Side-chain substitutions in a minibinder designed against transcription elongation factor GreAB

The starting design is an 86-residue minibinder that lays its first and third helices against transcription elongation factor GreAB from Planctomycetota. Nothing here has been assayed: all structures and effects on binding are computed predictions.

Target sequence, possibly a single domain: MKRIVVTDRSRLGKLLVGPDARAQASTRLLAMLEASLESALEVDPAAVPGGLVTMNSRVRLVDLESGEEMACSVVYPEDAEFVADGVSIFEPLGMGLIGHHEGDIVDWQSPSGRRRMQIAEVLYQPEQEGAFHQ

Starting design: QVERRKKVLIVLHERFLRIIQGKDKEEVFRKLQELLADLMEFLAETMEDLADTDDPEEKKQYRRFIRFALRMMRLVQSKMARLLAQ

Co-folded model of the target and the binder:
């Protein structure tokens, strides 16, 4: 069960109905994100657990088959070009990560095929730094 | 010039993420002070570039950089305030 910070849910909801969503993401990905927002449990920003992947969080991932590690930040589309290793919410990995917790395993449809990625660590979470309006 | 400003902004953001991972509160605070000053300088220079261009696409990009830099400045200031309260 995904958990979404209430402020992220609000902004993501506006993004989905905004003017550029269909130009920036497939219809299928948009439907999956919408379904995730509808089914997710809401969390107040002040009560966010430190291991929850929120928008603008940076995570360390481990590929369970190869052992390869990578880091990425889950970002809004408009910020992706400013954030090194930023992954837009309109990309499969970004959509897959949002609302999960440290230790969770996510399936990612990468360019080279499907990969099973474990969220090994949340390296940065804005809510833990008091940044509730990022 | 637009691409140069964008590259600087990316570097500033990476600095922020590295700084807040530090464990020494006094060192983190000092580095945040330095980053804040560099963000203020970046903002001033980018606002000059915005004022100096007639190209609508360049204006759009500079406005995006300014918005992101301002958000980063708020993050830096918030973290500095939290460190002082500890």
């Amino acid at each position: 069960m995904k958990r979404i910070v209430v402020t992220d849910r609000s902004r993501l909801g506006k993004l989905l109905v905004g003017p550029d969503a269909r130009a920036q993401a497939s219809t299928r990905l948009l439907a999956m994100l919408e379904a995730s927002l509808e089914s997710a449990l809401e969390v107040d920003p002040a009560a966010v657990p430190g291991g929850l992947v929120t928008m603008n969080s940076r995570v360390r991932l481990v590929d369970l088959e190869s052992g390869e590690e990578m880091a990425c930040s889950v970002v809004y589309p408009e910020d992706a070009e400013f954030v090194a290793d930023g992954v837009s919410i309109f990309e499969p990995l970004g959509m897959g990560l949002i609302g999960h917790h440290e230790g969770d395993i996510v399936d990612w449809q990468s360019p080279s095929g499907r990969r099973r990625m474990q969220i090994a660590e949340v390296l940065y979470q804005p809510e833990q730094e008091g940044a509730f309006h990022q | 010039q637009v691409e140069r400003r964008k590259k600087v902004l990316i570097v500033l953001h990476e600095r922020f993420l590295r700084i807040i991972q530090g464990k020494d509160k006094e060192e983190v605070f000092r580095k945040l002070q330095e980053l804040l000053a560099d963000l203020m300088e970046f903002l001033a220079e980018t606002m000059e570039d915005l004022a100096d261009t007639d190209d609508p696409e360049e204006k759009k990009q500079y406005r995006r950089f300014i918005r992101f830099a301002l958000r980063m400045m708020r993050l830096v200031q918030s973290k500095m305030a939290r460190l002082l309260a500890q």

The binder surrounds target Phe82 with Lys6, Leu9 and Ile10 from helix 1 and Arg64, Phe65 and Phe68 from helix 3. Nearby, binder Arg64 and Arg71 form salt bridges with target Glu81 and Asp79, respectively. Further along helix 1, Glu14 pairs with target Arg58, while Phe16, Leu17 and Ile20 cover Tyr124 on a target strand. The end of helix 3 meets the target around Glu129. This design is the first lead, and each variant is made from, and compared with, the current lead.

Predicted binding, given His13Leu + Arg71Asn + Arg82Lys, drops sharply. In the current lead, His13 rests on target Val83, Arg71 pairs with target Asp79, and Arg82 hydrogen-bonds to the target backbone at Gln128 and Glu129. The variant cannot be placed reliably on the target, and the loss cannot be assigned to any one substitution.

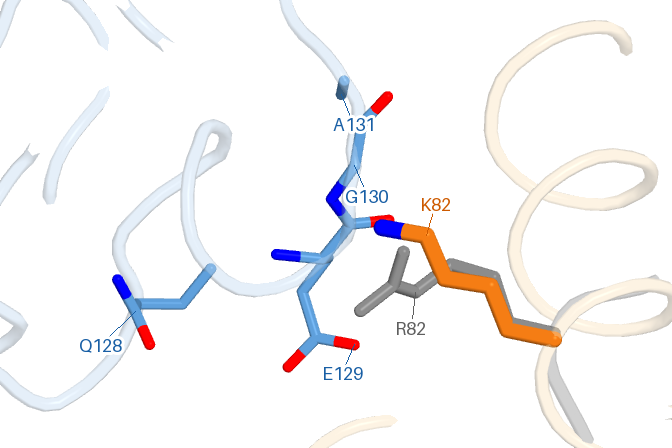
Arg82Lys is overlaid on the lead's pose near target Gln128 to Ala131, with the old side chain gray, the new one orange and target residues blue. These views use one predicted model apiece and draw its polar contacts as dashes; some don't hold up in repeat predictions, and the text doesn't count them.

The effect of Leu75Asp is to leave predicted affinity about unchanged, and the current lead stays. On helix 3, the leucine lies against target Ala131 and Gln134, whereas the aspartate hydrogen-bonds to target Tyr124. Binder Glu14 loses its salt bridge, and binder Arg82 its hydrogen bond to target Glu129. The new polar contact may offset these losses.

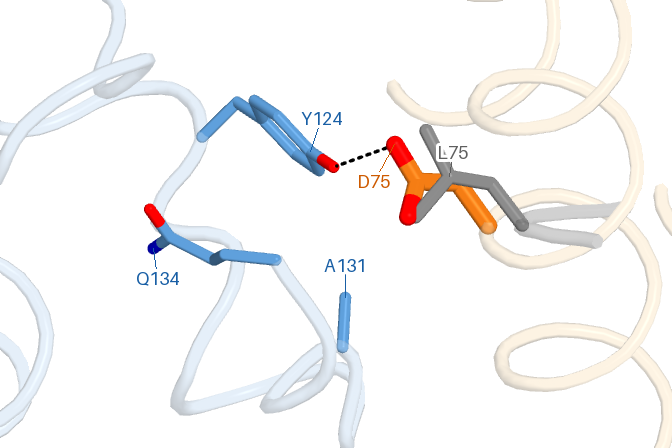
Leu75Asp is shown with target Tyr124, Ala131 and Gln134.

Examined in silico, Glu14Arg + Leu17Thr + Ile20Glu looks like a large downgrade. Binder position 14 loses its salt bridge to target Arg58, positions 16 and 17 lose contact with target Tyr124, and the new Glu20 sits near the like charge of target Glu129. Binder Arg82 gains a salt bridge to that glutamate, but poorer charge matching and thinner cover of the tyrosine plausibly outweigh it.

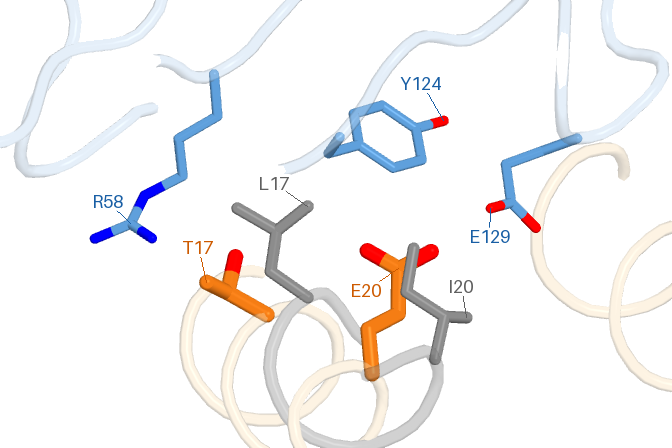
Ile20Glu and Leu17Thr are shown with target Arg58, Tyr124 and Glu129.

Introducing Lys79Leu lowers the binder's predicted affinity. The leucine, on helix 3, finds target Phe132 but gives up the lysine's salt bridge to target Glu129. Binder Leu75 also loses its packing, and Glu14 its salt bridge. A nonpolar contact appears to be a poor exchange for the charge pair here.

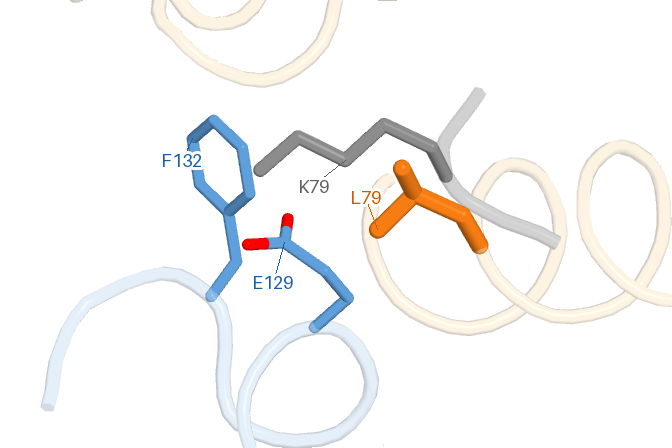
Lys79Leu is shown with target Glu129 and Phe132.

For the His13Met + Phe68Val + Arg71Ser variant, modelled affinity falls far below that of the current lead, and no dependable binding mode emerges. Binder His13 originally touches target Val83, Phe68 spans target Asp79, Phe82 and Val83, and Arg71 pairs with that aspartate. Shortening the helix 3 side chains probably removes both packing and charge attraction, though the substitutions are not separated.

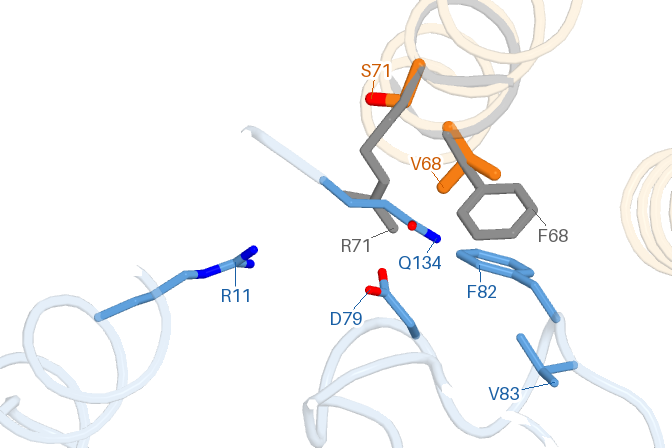
Phe68Val and Arg71Ser are overlaid on the lead's pose near target Arg11, Asp79, Phe82 and Val83.

Computed binding, given Leu9Gln, drops steeply. Leu9 belongs to the helix 1 wall around target Phe82, and with glutamine there the binder has no well-defined placement. A polar amide is presumably costly to bury beside the ring, which suggests that this hydrophobic contact anchors the complex.

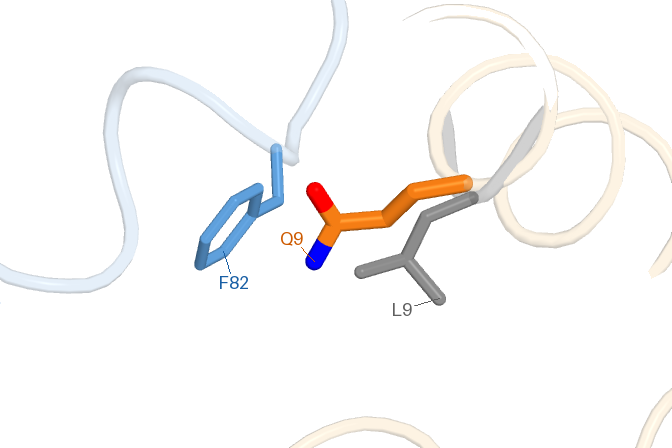
Leu9Gln is overlaid on the lead's pose beside target Phe82.

The effect of Ile20Leu + Phe68Leu + Leu75Ser is to lower predicted affinity greatly. In the current lead, Ile20 meets target Tyr124, Phe68 the patch around target Phe82, and Leu75 target Ala131 and Gln134. The variant's own contacts are too uncertain to read. Loss of the aromatic ring at binder position 68 is again a possible cause, but again it comes with other changes.

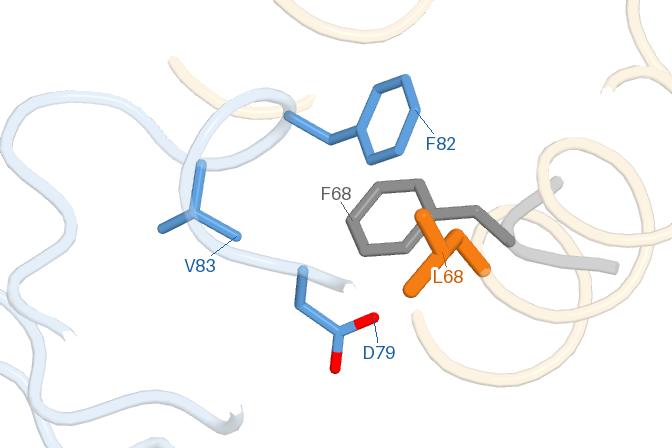
Phe68Leu is shown with target Asp79, Phe82 and Val83.

Examined in silico, Arg82Leu looks like an upgrade, and this variant becomes the current lead. Near the end of helix 3, the arginine's hydrogen bonds to the backbone of target Gln128 and Glu129 give way to simple packing against Glu129. The contacts alone do not explain the gain; one possibility is that the less flexible leucine costs less to hold in place.

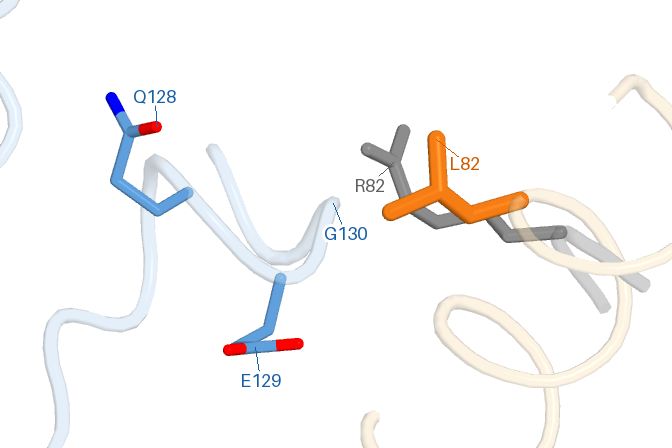
Arg82Leu is shown with target Gln128, Glu129 and Gly130.

Introducing Lys6His lowers the expected affinity. The histidine still lies against target Glu81 and Phe82 and adds a hydrogen bond to the Glu81 backbone, but binder Glu14 and Leu17 both disengage from target Arg58. Being mostly neutral, histidine may also suit this acidic target helix less well than lysine does.

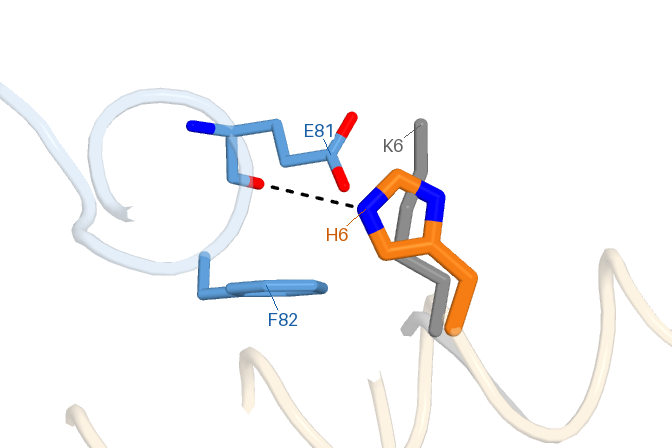
Lys6His is shown with target Glu81 and Phe82.

For the Leu82His variant, predicted affinity falls relative to the current lead. Where the leucine sits against target Glu129, the histidine only grazes it and Gln128, and binder Leu17 loses contact with target Arg58. An aliphatic side chain seems to fit this edge of the interface better than a polar ring.

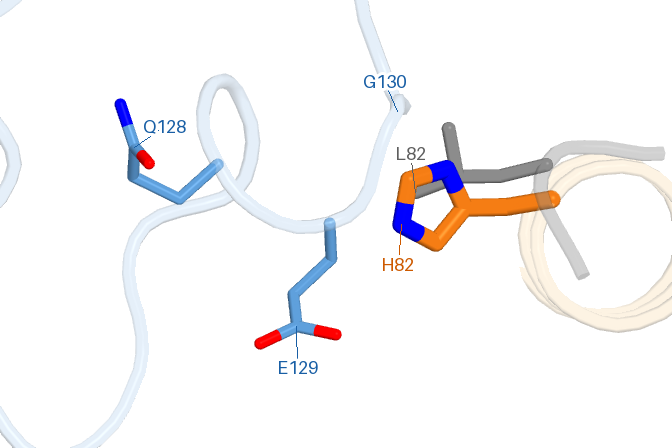
Leu82His is shown with target Gln128, Glu129 and Gly130.

Modelled binding, given Lys6Arg + Gln21Asn + Leu75Ile, drops. Binder Arg6 and Arg67 gain salt bridges to target Glu81 and Glu78, respectively, while Glu14 loses its own to target Arg58. Binder positions 21 and 75 make only glancing contact, both in the current lead and in the variant. These mixed changes identify no clear cause.

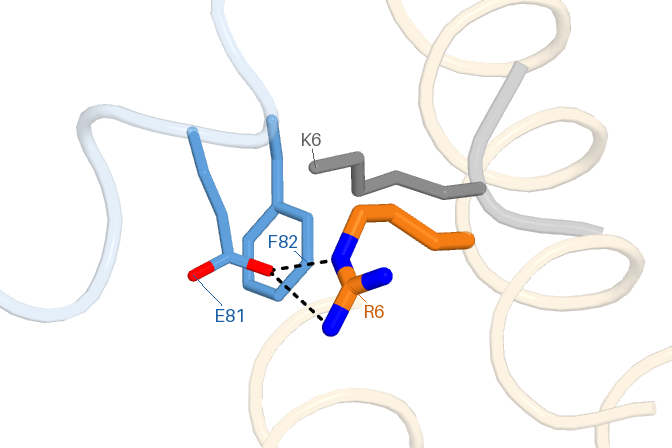
Lys6Arg is shown with target Glu81 and Phe82.

The effect of Lys6Asp is to lower computed affinity severely, leaving no trustworthy model of the complex. A short, negative side chain replaces a long, positive one beside target Glu81 and Phe82. Repulsion from the glutamate and lost packing on the ring are likely reasons, consistent with the milder penalty for histidine.

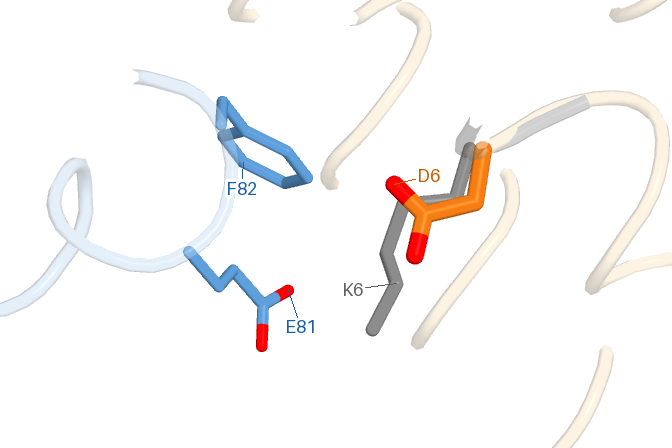
Lys6Asp is overlaid on the lead's pose near target Glu81 and Phe82.

Assessed in silico, Arg71Phe looks like an improvement, and it joins Arg82Leu in the current lead. The arginine's salt bridges to target Glu78 and Asp79 disappear, and the phenylalanine merely brushes target Asn56. Elsewhere, binder Arg67 takes over the pairing with Asp79 and Lys6 gains a salt bridge to target Glu81, although the Glu14 and Leu17 contacts with target Arg58 lapse. The benefit may therefore be indirect, arising from rearranged charge pairs.

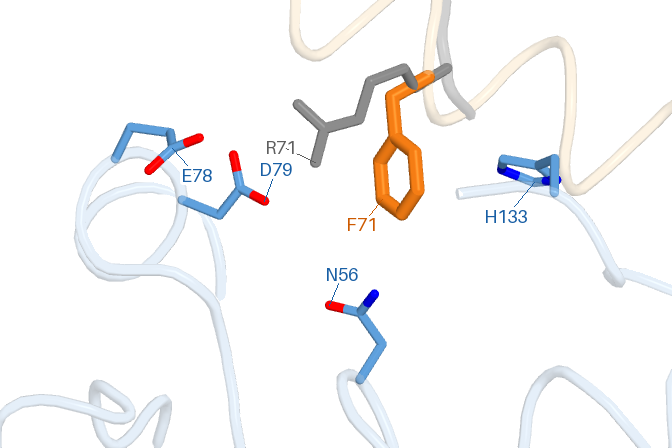
Arg71Phe is shown with target Asn56, Glu78, Asp79 and His133.

Introducing Lys6Arg alone keeps predicted affinity about level, and the current lead retains its lysine. Either side chain pairs with target Glu81 and lies against target Phe82, so length and positive charge appear to be what matter. The earlier loss with Lys6Arg may thus stem from its companion substitutions, though that variant has a different background.

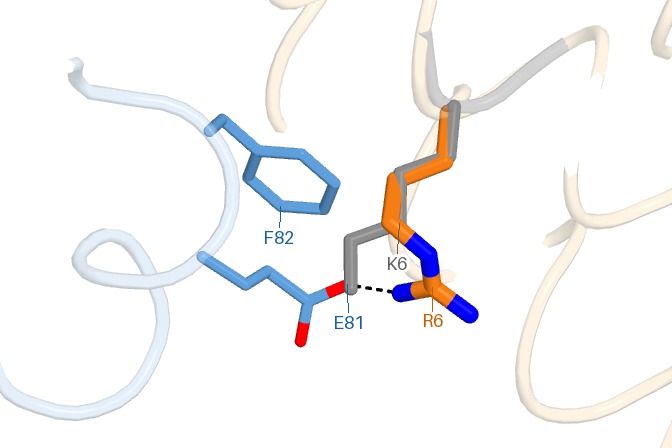
Lys6Arg is shown beside target Glu81 and Phe82.

For the Leu17Asn variant, expected affinity falls below that of the current lead. The leucine helps helix 1 cover target Tyr124, whereas the asparagine leaves the ring and scarcely reaches target Arg58. This points to a need for nonpolar surface against the tyrosine.

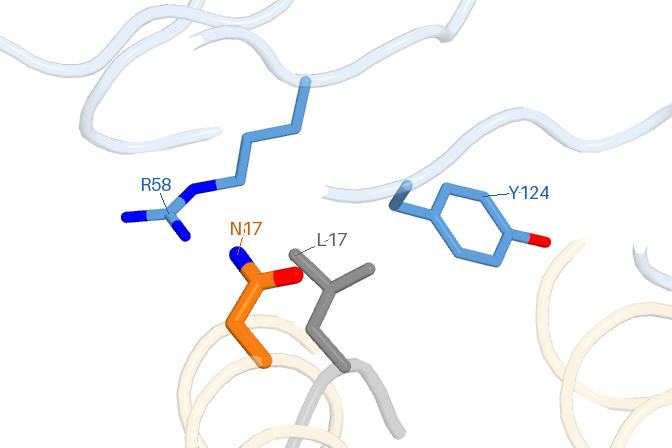
Leu17Asn is shown with target Arg58 and Tyr124.

Predicted binding, given Arg64Val, drops heavily. In the current lead, Arg64 extends from helix 3 to form a salt bridge with target Glu81. Valine is too short and has no charge to replace it, and the variant finds no convincing position on the target. The lost pairing is the likely cause, perhaps compounded by valine's weaker tendency to form helices.

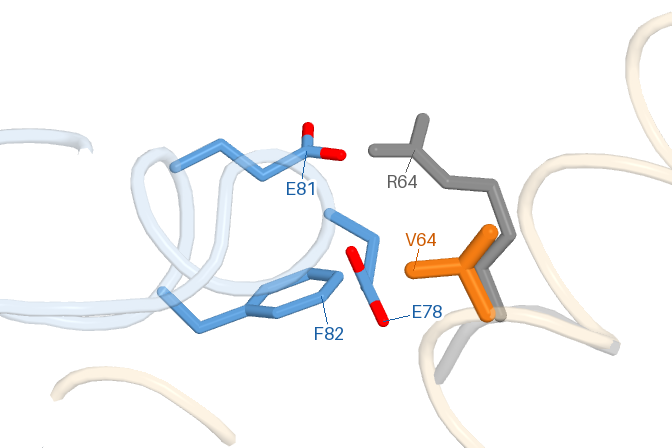
Arg64Val is overlaid on the lead's pose near target Glu78, Glu81 and Phe82.

The effect of His13Tyr + Ile20Val + Ser78Ala is to raise modelled affinity, and all three pass into the current lead. Binder Tyr13 keeps the contact with target Val83, Val20 stays on target Tyr124 but leaves Glu129, and Ala78 meets the target loop at Ala131 as well as Gly130. Binder Glu14 and Leu17 regain target Arg58, although Glu14 also nears the like charge of target Asp85. A closer fit along both helices is plausible, but no single substitution can be credited.

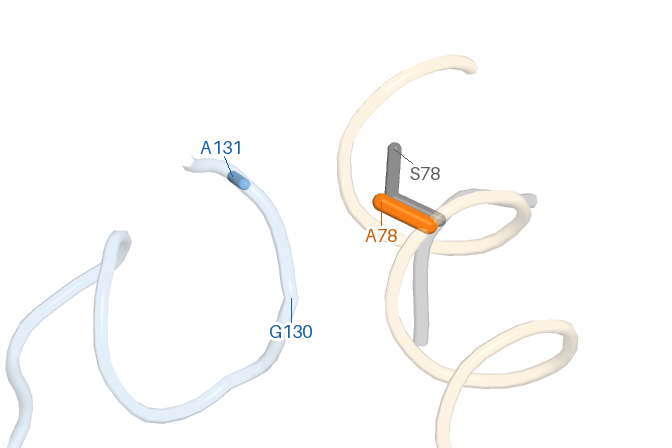
Ser78Ala is shown with target Gly130 and Ala131.

Examined in silico, Arg67Lys looks roughly neutral, and the current lead is kept. The arginine engages target Glu78 and Asp79 but lies near the positive target Arg11, while the lysine makes no lasting contact. Binder Arg64 picks up a hydrogen bond to the Glu78 backbone and packing against target Phe82. This, with relief of the repulsion, may balance the loss.

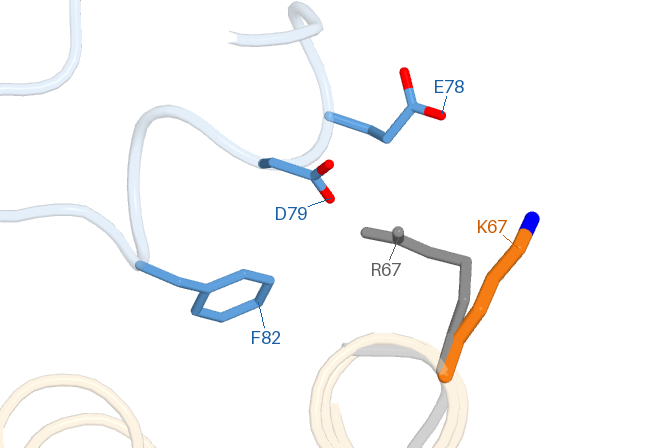
Arg67Lys is shown with target Glu78, Asp79 and Phe82.

The best design overall carries His13Tyr + Ile20Val + Arg71Phe + Ser78Ala + Arg82Leu. It is predicted to bind far better than the starting design, and its modelled interface is well defined.

Final design: QVERRKKVLIVLYERFLRIVQGKDKEEVFRKLQELLADLMEFLAETMEDLADTDDPEEKKQYRRFIRFALFMMRLVQAKMALLLAQ

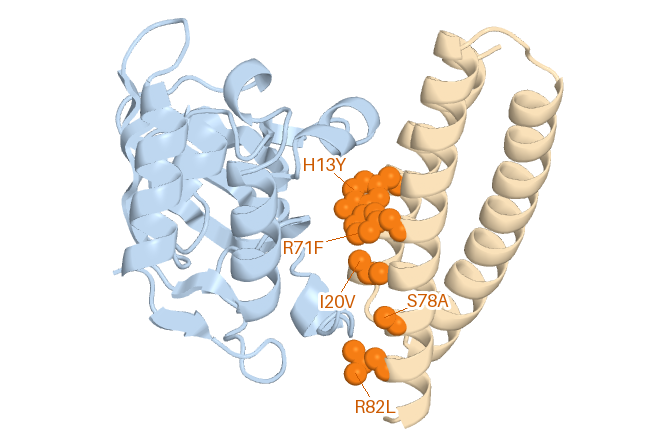
The final complex is shown with the target pale blue, the binder pale orange and the side chains that differ from the start as orange spheres.

The predictions favor, above all, a hydrophobic enclosure for target Phe82, bordered by positive charge facing target Glu81. Binder Leu9, Ile10, Phe65 and Phe68 form the enclosure, though only Leu9 is tested alone, and the charge comes from Arg64 and a lysine or arginine at position 6. They also favor nonpolar cover for target Tyr124 from binder positions 16, 17 and 20, a lysine at 79 to pair with target Glu129, and a leucine at 82. Phenylalanine is preferred to arginine at binder position 71 despite little direct contact, while Tyr13, Val20 and Ala78 are supported only as a group.

Binder positions 67 and 75 show some tolerance, and the salt bridge from Glu14 to target Arg58 appears dispensable. The changes to avoid in the binder, on these predictions, are polar side chains at 9 or 17, histidine at 82, removal of the positive charge at 6, 64 or 79, and especially an acidic residue at position 6, beside target Glu81.